# Reshaping a minibinder against a PylC N-terminal domain-containing protein

We started from a helical minibinder of 84 residues, set against a PylC N-terminal domain-containing protein from Bacteroidota. The target sequence may represent just one domain of that protein.

Target: MNILITAANSAEAHRLKNQLNTENIILGDYLELPAFMLKSANMIRLPNPISLSYTHEMLTLCLDKEIKKVYALREEELTNLVKAEQLFGEYGIEVVHGS

Starting binder: MEKLTKEEKEEIEKNIKRAADRMIEYAEKHGGFKSAEEEIALKEKIEKQFRIVLEGLPNEDAKEFIGQTASKYIAKAIRKVKKQ

Folding the sequences together gives this model.
């Protein structure tokens, strides 16, 4: 069971990872990540929120990576995922609203 | 509104195919479908799930393309799981 935290380029994402203090965290960002971050086994590139298929791309990613909880830290990500919260819930995936 | 390019259609189709495959695999693992009635109900449910997401899109050409593509790949995904 994995947790996705977005906005991996941000200090907020790393603070949340440390706060949760678990082995099951995947960090990611739809913005470009430095090569040294991508060397990490749990760092991934995310779909761009402006994609016309964004919601389904995120659903596919969550199913592929066994992600059951998503912390969408960028407003543009959260806005899109909240609209699909019921859909994700049908697949056992929680979209976490703010803290 | 703007028409989708060939490149945009190809990318969207790839993404929809992967989504349909995963959604059907999930349904097969979590209750499955053993009758023609259950199979039809599952197809309709997943098509509805795609339509709800599409209603938020501003681009009518994209809505039409994605809807047609989803129907195609949901049917294909069901057949693939039945063969396994």
């Amino acid at each position: 069971m994995n947790i996705l935290i977005t906005a991996a380029n941000s200090a907020e994402a790393h603070r949340l990872k440390n706060q949760l203090n678990t082995e099951n965290i995947i960090l990611g960002d739809y913005l470009e990540l430095p090569a040294f971050m991508l060397k990490s086994a749990n760092m991934i590139r995310l779909p761009n929120p402006i994609s016309l298929s964004y919601t389904h791309e995120m659903l596919t990613l969550c199913l592929d990576k066994e992600i059951k909880k998503v912390y969408a830290l960028r407003e543009e990500e959260l806005t899109n995922l909240v609209k699909a919260e019921q859909l994700f819930g049908e697949y056992g995936i929680e979209v976490v609203h703010g803290s | 509104m703007e028409k989708l390019t060939k490149e945009e259609k190809e990318e969207i189709e790839k993404n929809i195919k992967r989504a349909a495959d995963r959604m059907i695999e999930y349904a097969e693992k979590h209750g499955g479908f053993k009758s023609a009635e259950e199979e039809i109900a599952l197809k309709e449910k997943i098509e509805k799930q795609f339509r709800i997401v599409l209603e938020g899109l501003p681009n009518e050409d994209a809505k039409e393309f994605i809807g047609q593509t989803a129907s195609k790949y949901i049917a294909k995904a069901i057949r693939k799981v039945k063969k396994q």

Every structure and outcome here was computed, and none was measured in an experiment.

The binder met the target with its first two helices. Along helix 1, I12 lay against target L52, N15 hydrogen-bonded to target S53 and E57, R18 rested on target T60, and A19 faced target H56. Further along, R22 leaned on target L63 and formed a salt bridge with target D64, while M23 touched target L59 and shared target Y91 with Y26.

From helix 2, Q49 reached target L87 and hydrogen-bonded to target E90 and Y91. Binder F50 and V53 both met target H56, with V53 also touching target T55. A script then chose changes to the binder, always working from the best design so far.

## 1. L42A, K43Y and L54P

The first design combined L42A, K43Y and L54P, and it scored far below the start. None of these helix 2 residues had held a steady contact with the target, yet the variant could not be docked with confidence. Proline lacks the backbone hydrogen a helix relies on, so it may have distorted the stretch carrying binder F50 and V53. With three changes at once, that remained a guess. We kept the starting design.

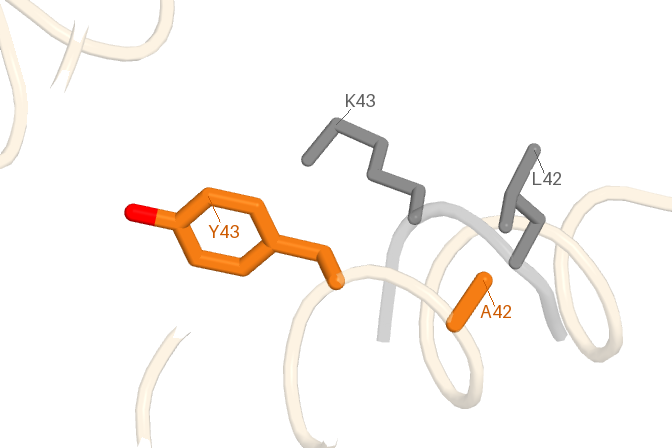
K43Y and L42A, with the variant laid onto the earlier pose and no target residue near enough to draw; in all close-ups, old side chains are gray, new ones orange and target residues blue. These views use one predicted model apiece and draw its polar contacts as dashes; the text counts only contacts that most of the models share.

## 2. I16V

With I16V, predicted binding was essentially unchanged. This helix 1 isoleucine had only grazed target S53, and valine, one carbon smaller, made no lasting contact. Such a faint touch apparently counted for little, and the change was not kept.

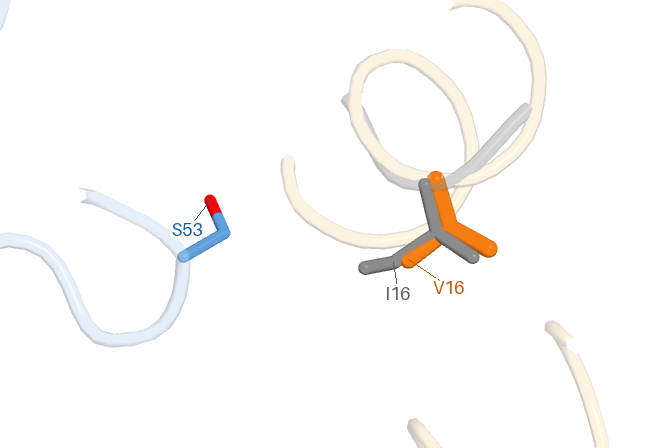
I16V beside target S53.

## 3. Q49I

Q49I was expected to reduce affinity sharply. The glutamine had done two jobs, lying against target L87 and Y91 while hydrogen-bonding to target E90 and Y91. Isoleucine has no polar group to make those bonds, and the binder no longer found a reliable pose. This patch probably needed a polar tip as well as a surface to rest on, so Q49 stayed.

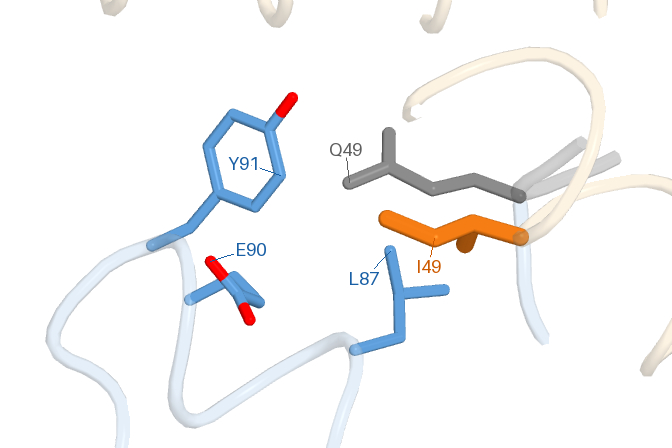
Q49I with target L87, E90 and Y91.

## 4. M23N, K45R and A62M

When M23N, K45R and A62M came together, the modelled interaction became much weaker. Binder M23 had nestled against target L59 and Y91, whereas K45 had only brushed target E90, and A62 target L52. The variant's placement was too uncertain to read new contacts. A short, polar asparagine would plausibly suit that hydrophobic patch poorly, but the other changes could also have mattered. All three were dropped.

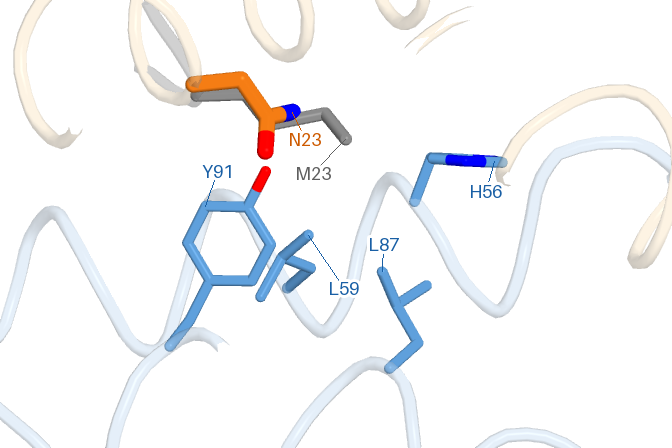
M23N, with the variant laid onto the earlier pose, near target H56, L59, L87 and Y91.

## 5. Y26F

Y26F scored about level with the start. Phenylalanine rested on target Y91 just as tyrosine had, which suggested that the hydroxyl added little to this aromatic contact. With nothing gained, the tyrosine remained.

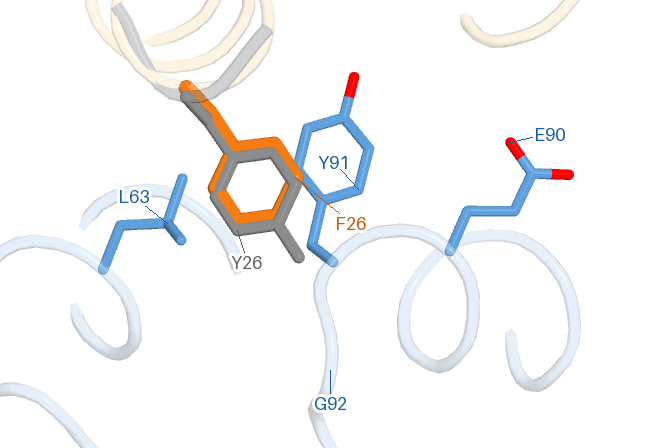
Y26F among target L63, E90, Y91 and G92.

## 6. I12A, R22Q and V53I

I12A, R22Q and V53I were together predicted to impair binding severely, and no trustworthy pose emerged. Alanine offered less surface to target L52, glutamine lacked the charge for a salt bridge with target D64, and isoleucine added bulk beside target T55 and H56. Any of these could have hurt, and we kept none of them.

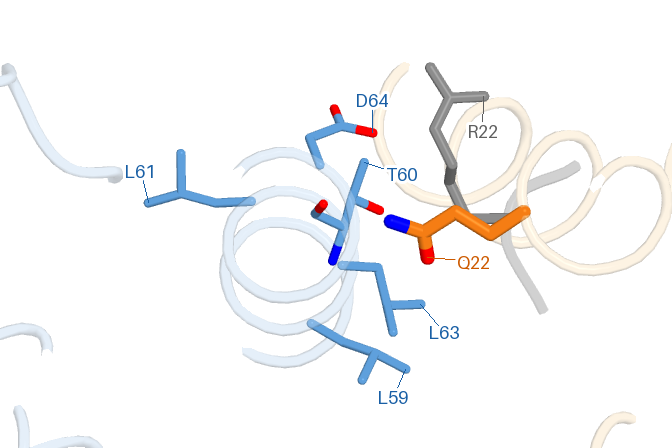
R22Q, with the variant laid onto the earlier pose, near target L59, T60, L61, L63 and D64.

## 7. A19M

The single change A19M scored far below the best design so far. Alanine had sat against target H56. Methionine kept that contact and reached target L59 too, but binder M23 lost its own hold on that leucine. The longer side chain seems to have crowded its neighbour, a reminder that a new contact can come at the cost of an old one. Alanine was retained.

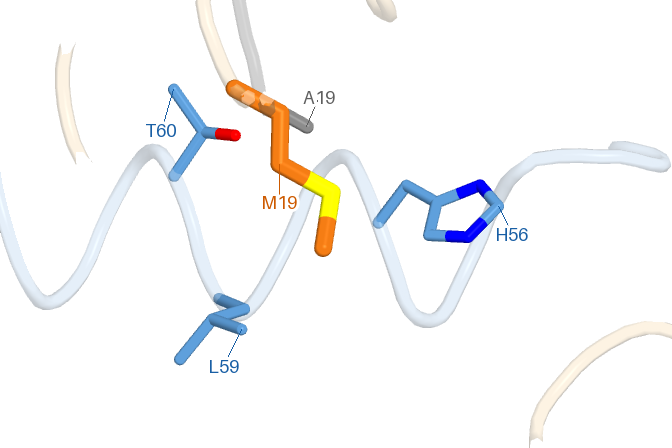
A19M facing target H56, L59 and T60.

## 8. I12L

I12L was expected to enhance affinity. Isoleucine had touched only target L52, while leucine covered both L52 and S53 in that target loop. Further along helix 1, binder M23 gained a contact with target H56. Leucine is the same size as isoleucine but branches further from the backbone, which may have let the helix settle more snugly. This became the best design so far.

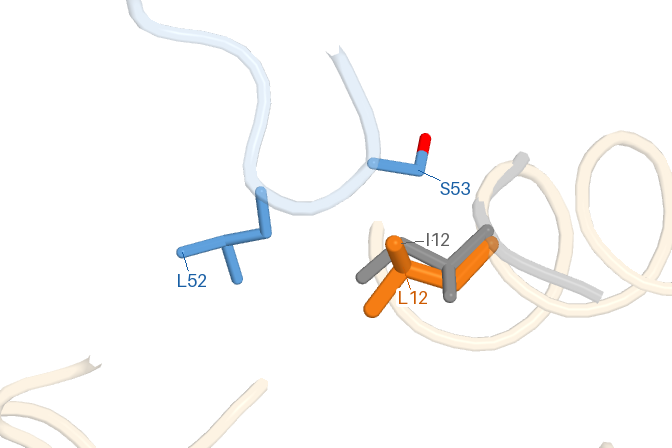
I12L against target L52 and S53.

## 9. K82E

Reversing a charge with K82E left the modelled interaction about as strong as before. Neither residue, near the end of helix 3, made a steady contact with the target, which probably explains the indifference. We continued with I12L alone.

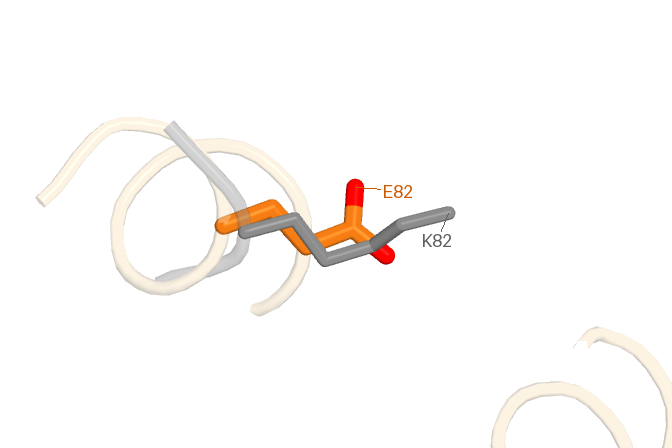
K82E, with no target residue close enough to draw.

## 10. E11Y, G56Q and S71K

With E11Y, G56Q and S71K, the design scored above the best so far. None of the old residues had engaged the target steadily. Now binder Y11 lay against target E57 and hydrogen-bonded to it, and binder Q56 reached target K83, while K71 stayed clear of the interface. Binder N15, meanwhile, lost its hydrogen bonds to target S53 and E57.

Trading an acid for a hydrogen-bond donor near a target glutamate made chemical sense, and glutamine generally supports a helix better than glycine. Still, the gain could only be credited to the group, and all three were carried forward.

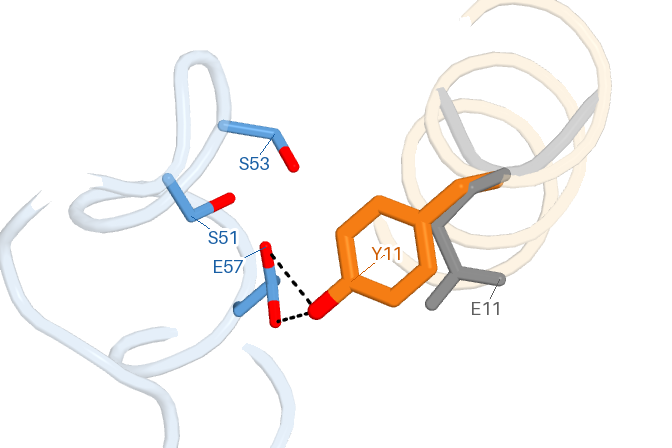
E11Y near target S51, S53 and E57.

## 11. K83S

K83S, at the binder's own position 83, made no real difference to predicted binding. Neither side chain held on to the target. Elsewhere, binder Q49 gained a backbone-involving hydrogen bond with target H56, and binder Q56 lost touch with target K83. Those shifts may have offset each other, and the change was left behind.

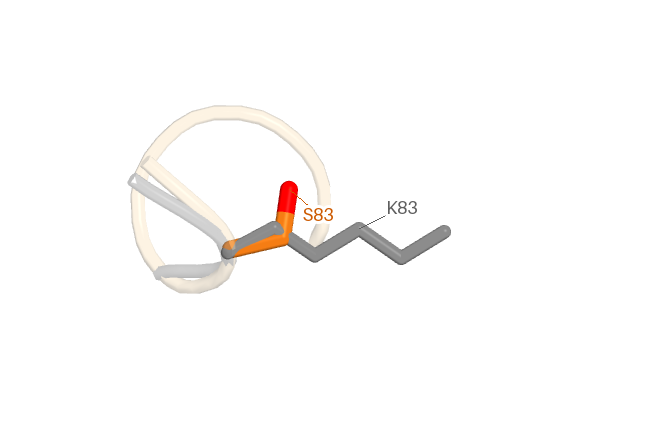
Binder K83S, with no target residue in drawing range.

## 12. L4I, L12F and Q56N

The modelled interaction grew weaker with L4I, L12F and Q56N. Binder position 4, in a loop, lost its faint touch on target L52, and the shorter N56 only skimmed target K83. Binder F12 met target L52 and S53 as leucine had, so the larger ring brought no new partner. Lost reach or an awkward fit could have been responsible, and the set was discarded.

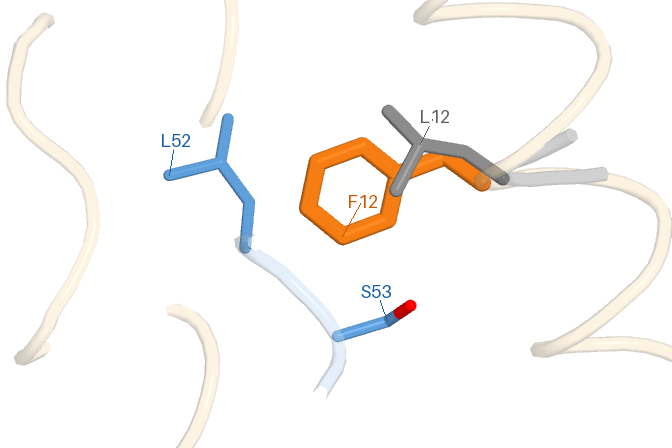
L12F against target L52 and S53.

## 13. E64N

E64N neither raised nor lowered the expected affinity appreciably. This helix 3 position had no steady target contact with or without its negative charge, and the glutamate stayed.

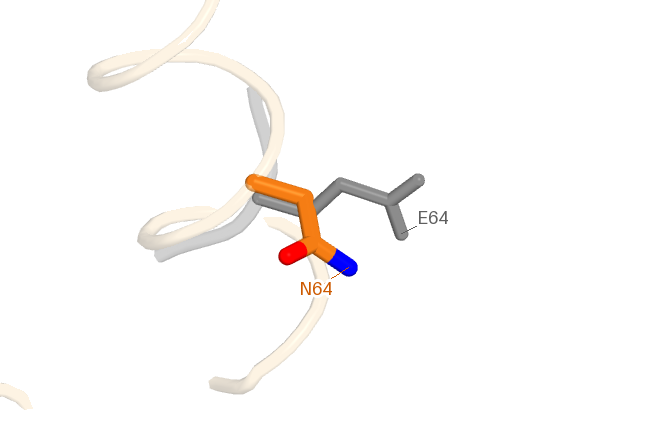
E64N, with no target residue near enough to show.

## 14. L54I

L54I was predicted to improve binding. Neither side chain made a steady target contact, but binder N15 recovered its hydrogen bonds to target S53 and E57. The effect was presumably indirect, perhaps a small adjustment in how the binder's helices fitted together. Unlike the proline tried here earlier, isoleucine also kept the backbone hydrogen that a helix needs. We carried this change forward.

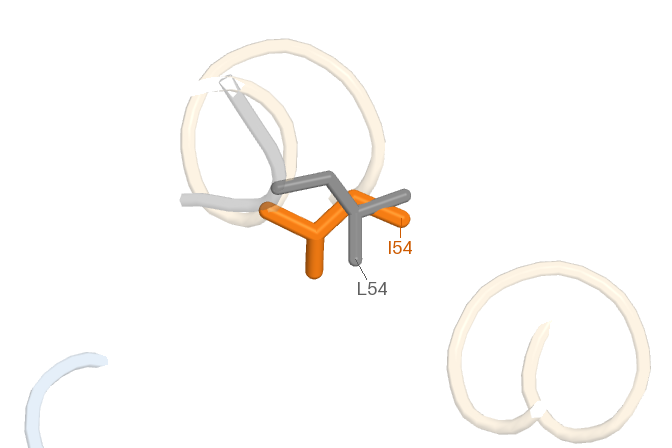
L54I, with no target residue close enough to draw.

## 15. I46M

I46M scored below the best design so far. Both side chains, on helix 2, only grazed target Y91, so the contacts did not explain the drop. The isoleucine was kept.

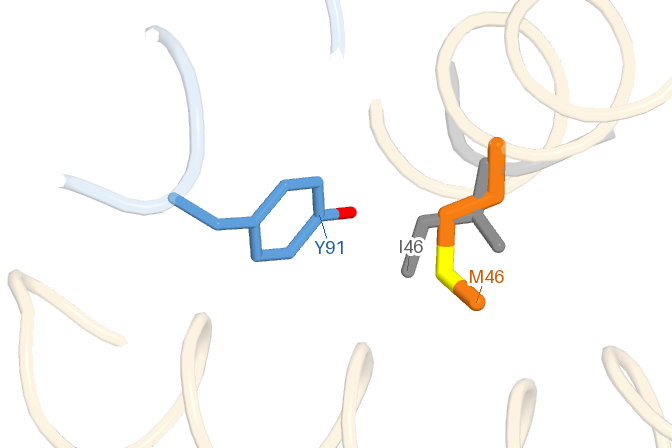
I46M beside target Y91.

## 16. K17E

After K17E, the modelled interaction was much the same. Although on helix 1, this position made no lasting target contact with either charge, and the change was not adopted.

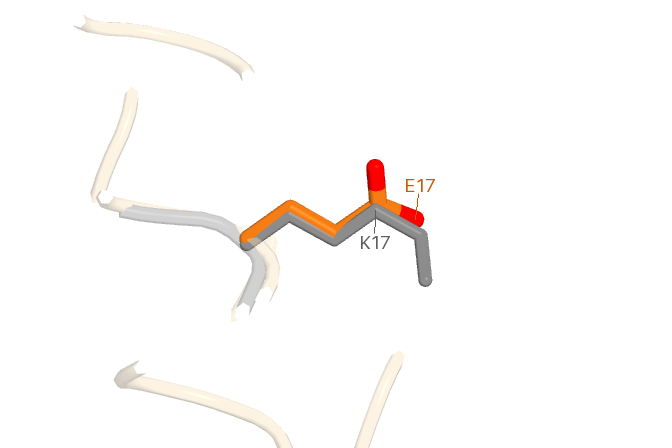
K17E, with no target residue in drawing range.

## 17. E64N

E64N, now on the background containing L54I, again left predicted binding about even. Both side chains once more lacked a steady target contact, and the best design so far stood.

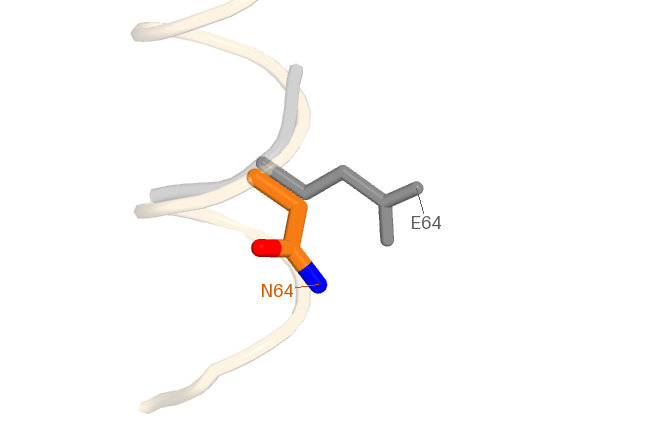
E64N, again with no target residue near enough to show.

## 18. R22F, M23L and F50Y

R22F, M23L and F50Y were together expected to reduce affinity greatly, and the binder's position became uncertain. Phenylalanine could not replace the arginine's salt bridge to target D64. Leucine may have lacked methionine's reach across target H56, L59 and Y91, and tyrosine added a hydroxyl to a ring that had rested on target H56. The blame could not be divided, and none was kept.

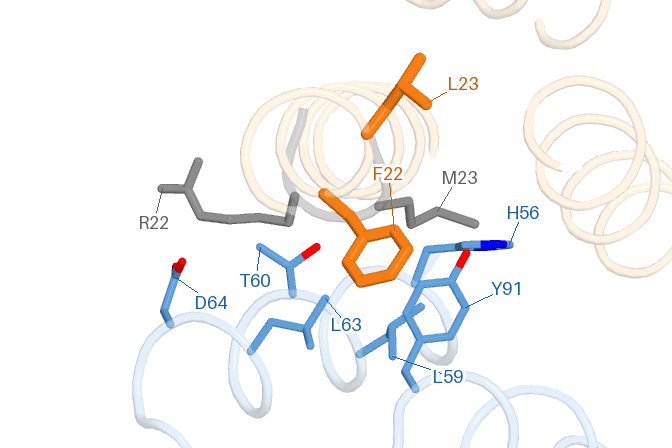
R22F and M23L, with the variant laid onto the earlier pose, near target H56, L59, T60, L63, D64 and Y91.

## What the predictions favored

The best design overall was design 14, carrying E11Y, I12L, L54I, G56Q and S71K. It scored far above the start, with a confidently modelled interface.

Final binder: MEKLTKEEKEYLEKNIKRAADRMIEYAEKHGGFKSAEEEIALKEKIEKQFRIVIEQLPNEDAKEFIGQTAKKYIAKAIRKVKKQ

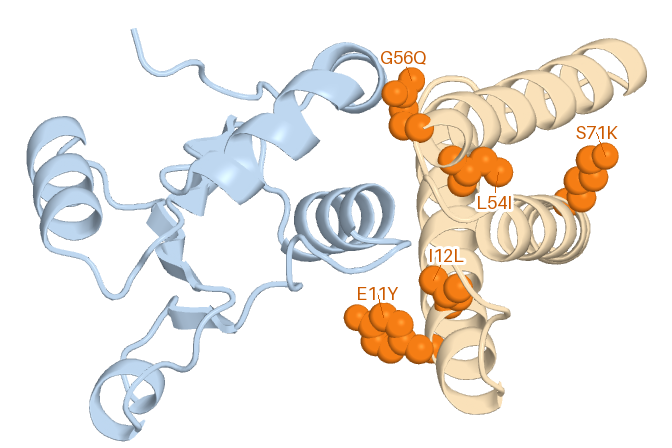
The final complex, with the target pale blue, the binder pale orange and side chains that differ from the start shown as orange spheres.

At the centre, the predictions favored a small A19 against target H56, alongside hydrophobic M23, F50 and V53, which together covered target T55, H56, L59 and Y91. Either tyrosine or phenylalanine served at binder position 26. Leucine at 12 was preferred to isoleucine against the target's L52 and S53 loop, and isoleucine was preferred at 46 and 54, despite little or no direct contact.

Around that centre, the favored design placed matching polar groups: Y11 and N15 at target E57, positively charged R22 at target D64, and Q49 at target E90 and Y91. Single changes to charge away from the interface did little.

The clearest things to avoid were a long side chain at binder position 19 and a purely hydrophobic one at 49. More tentatively, since the evidence came from grouped changes, the predictions argued against giving up R22 or M23, or putting proline into helix 2.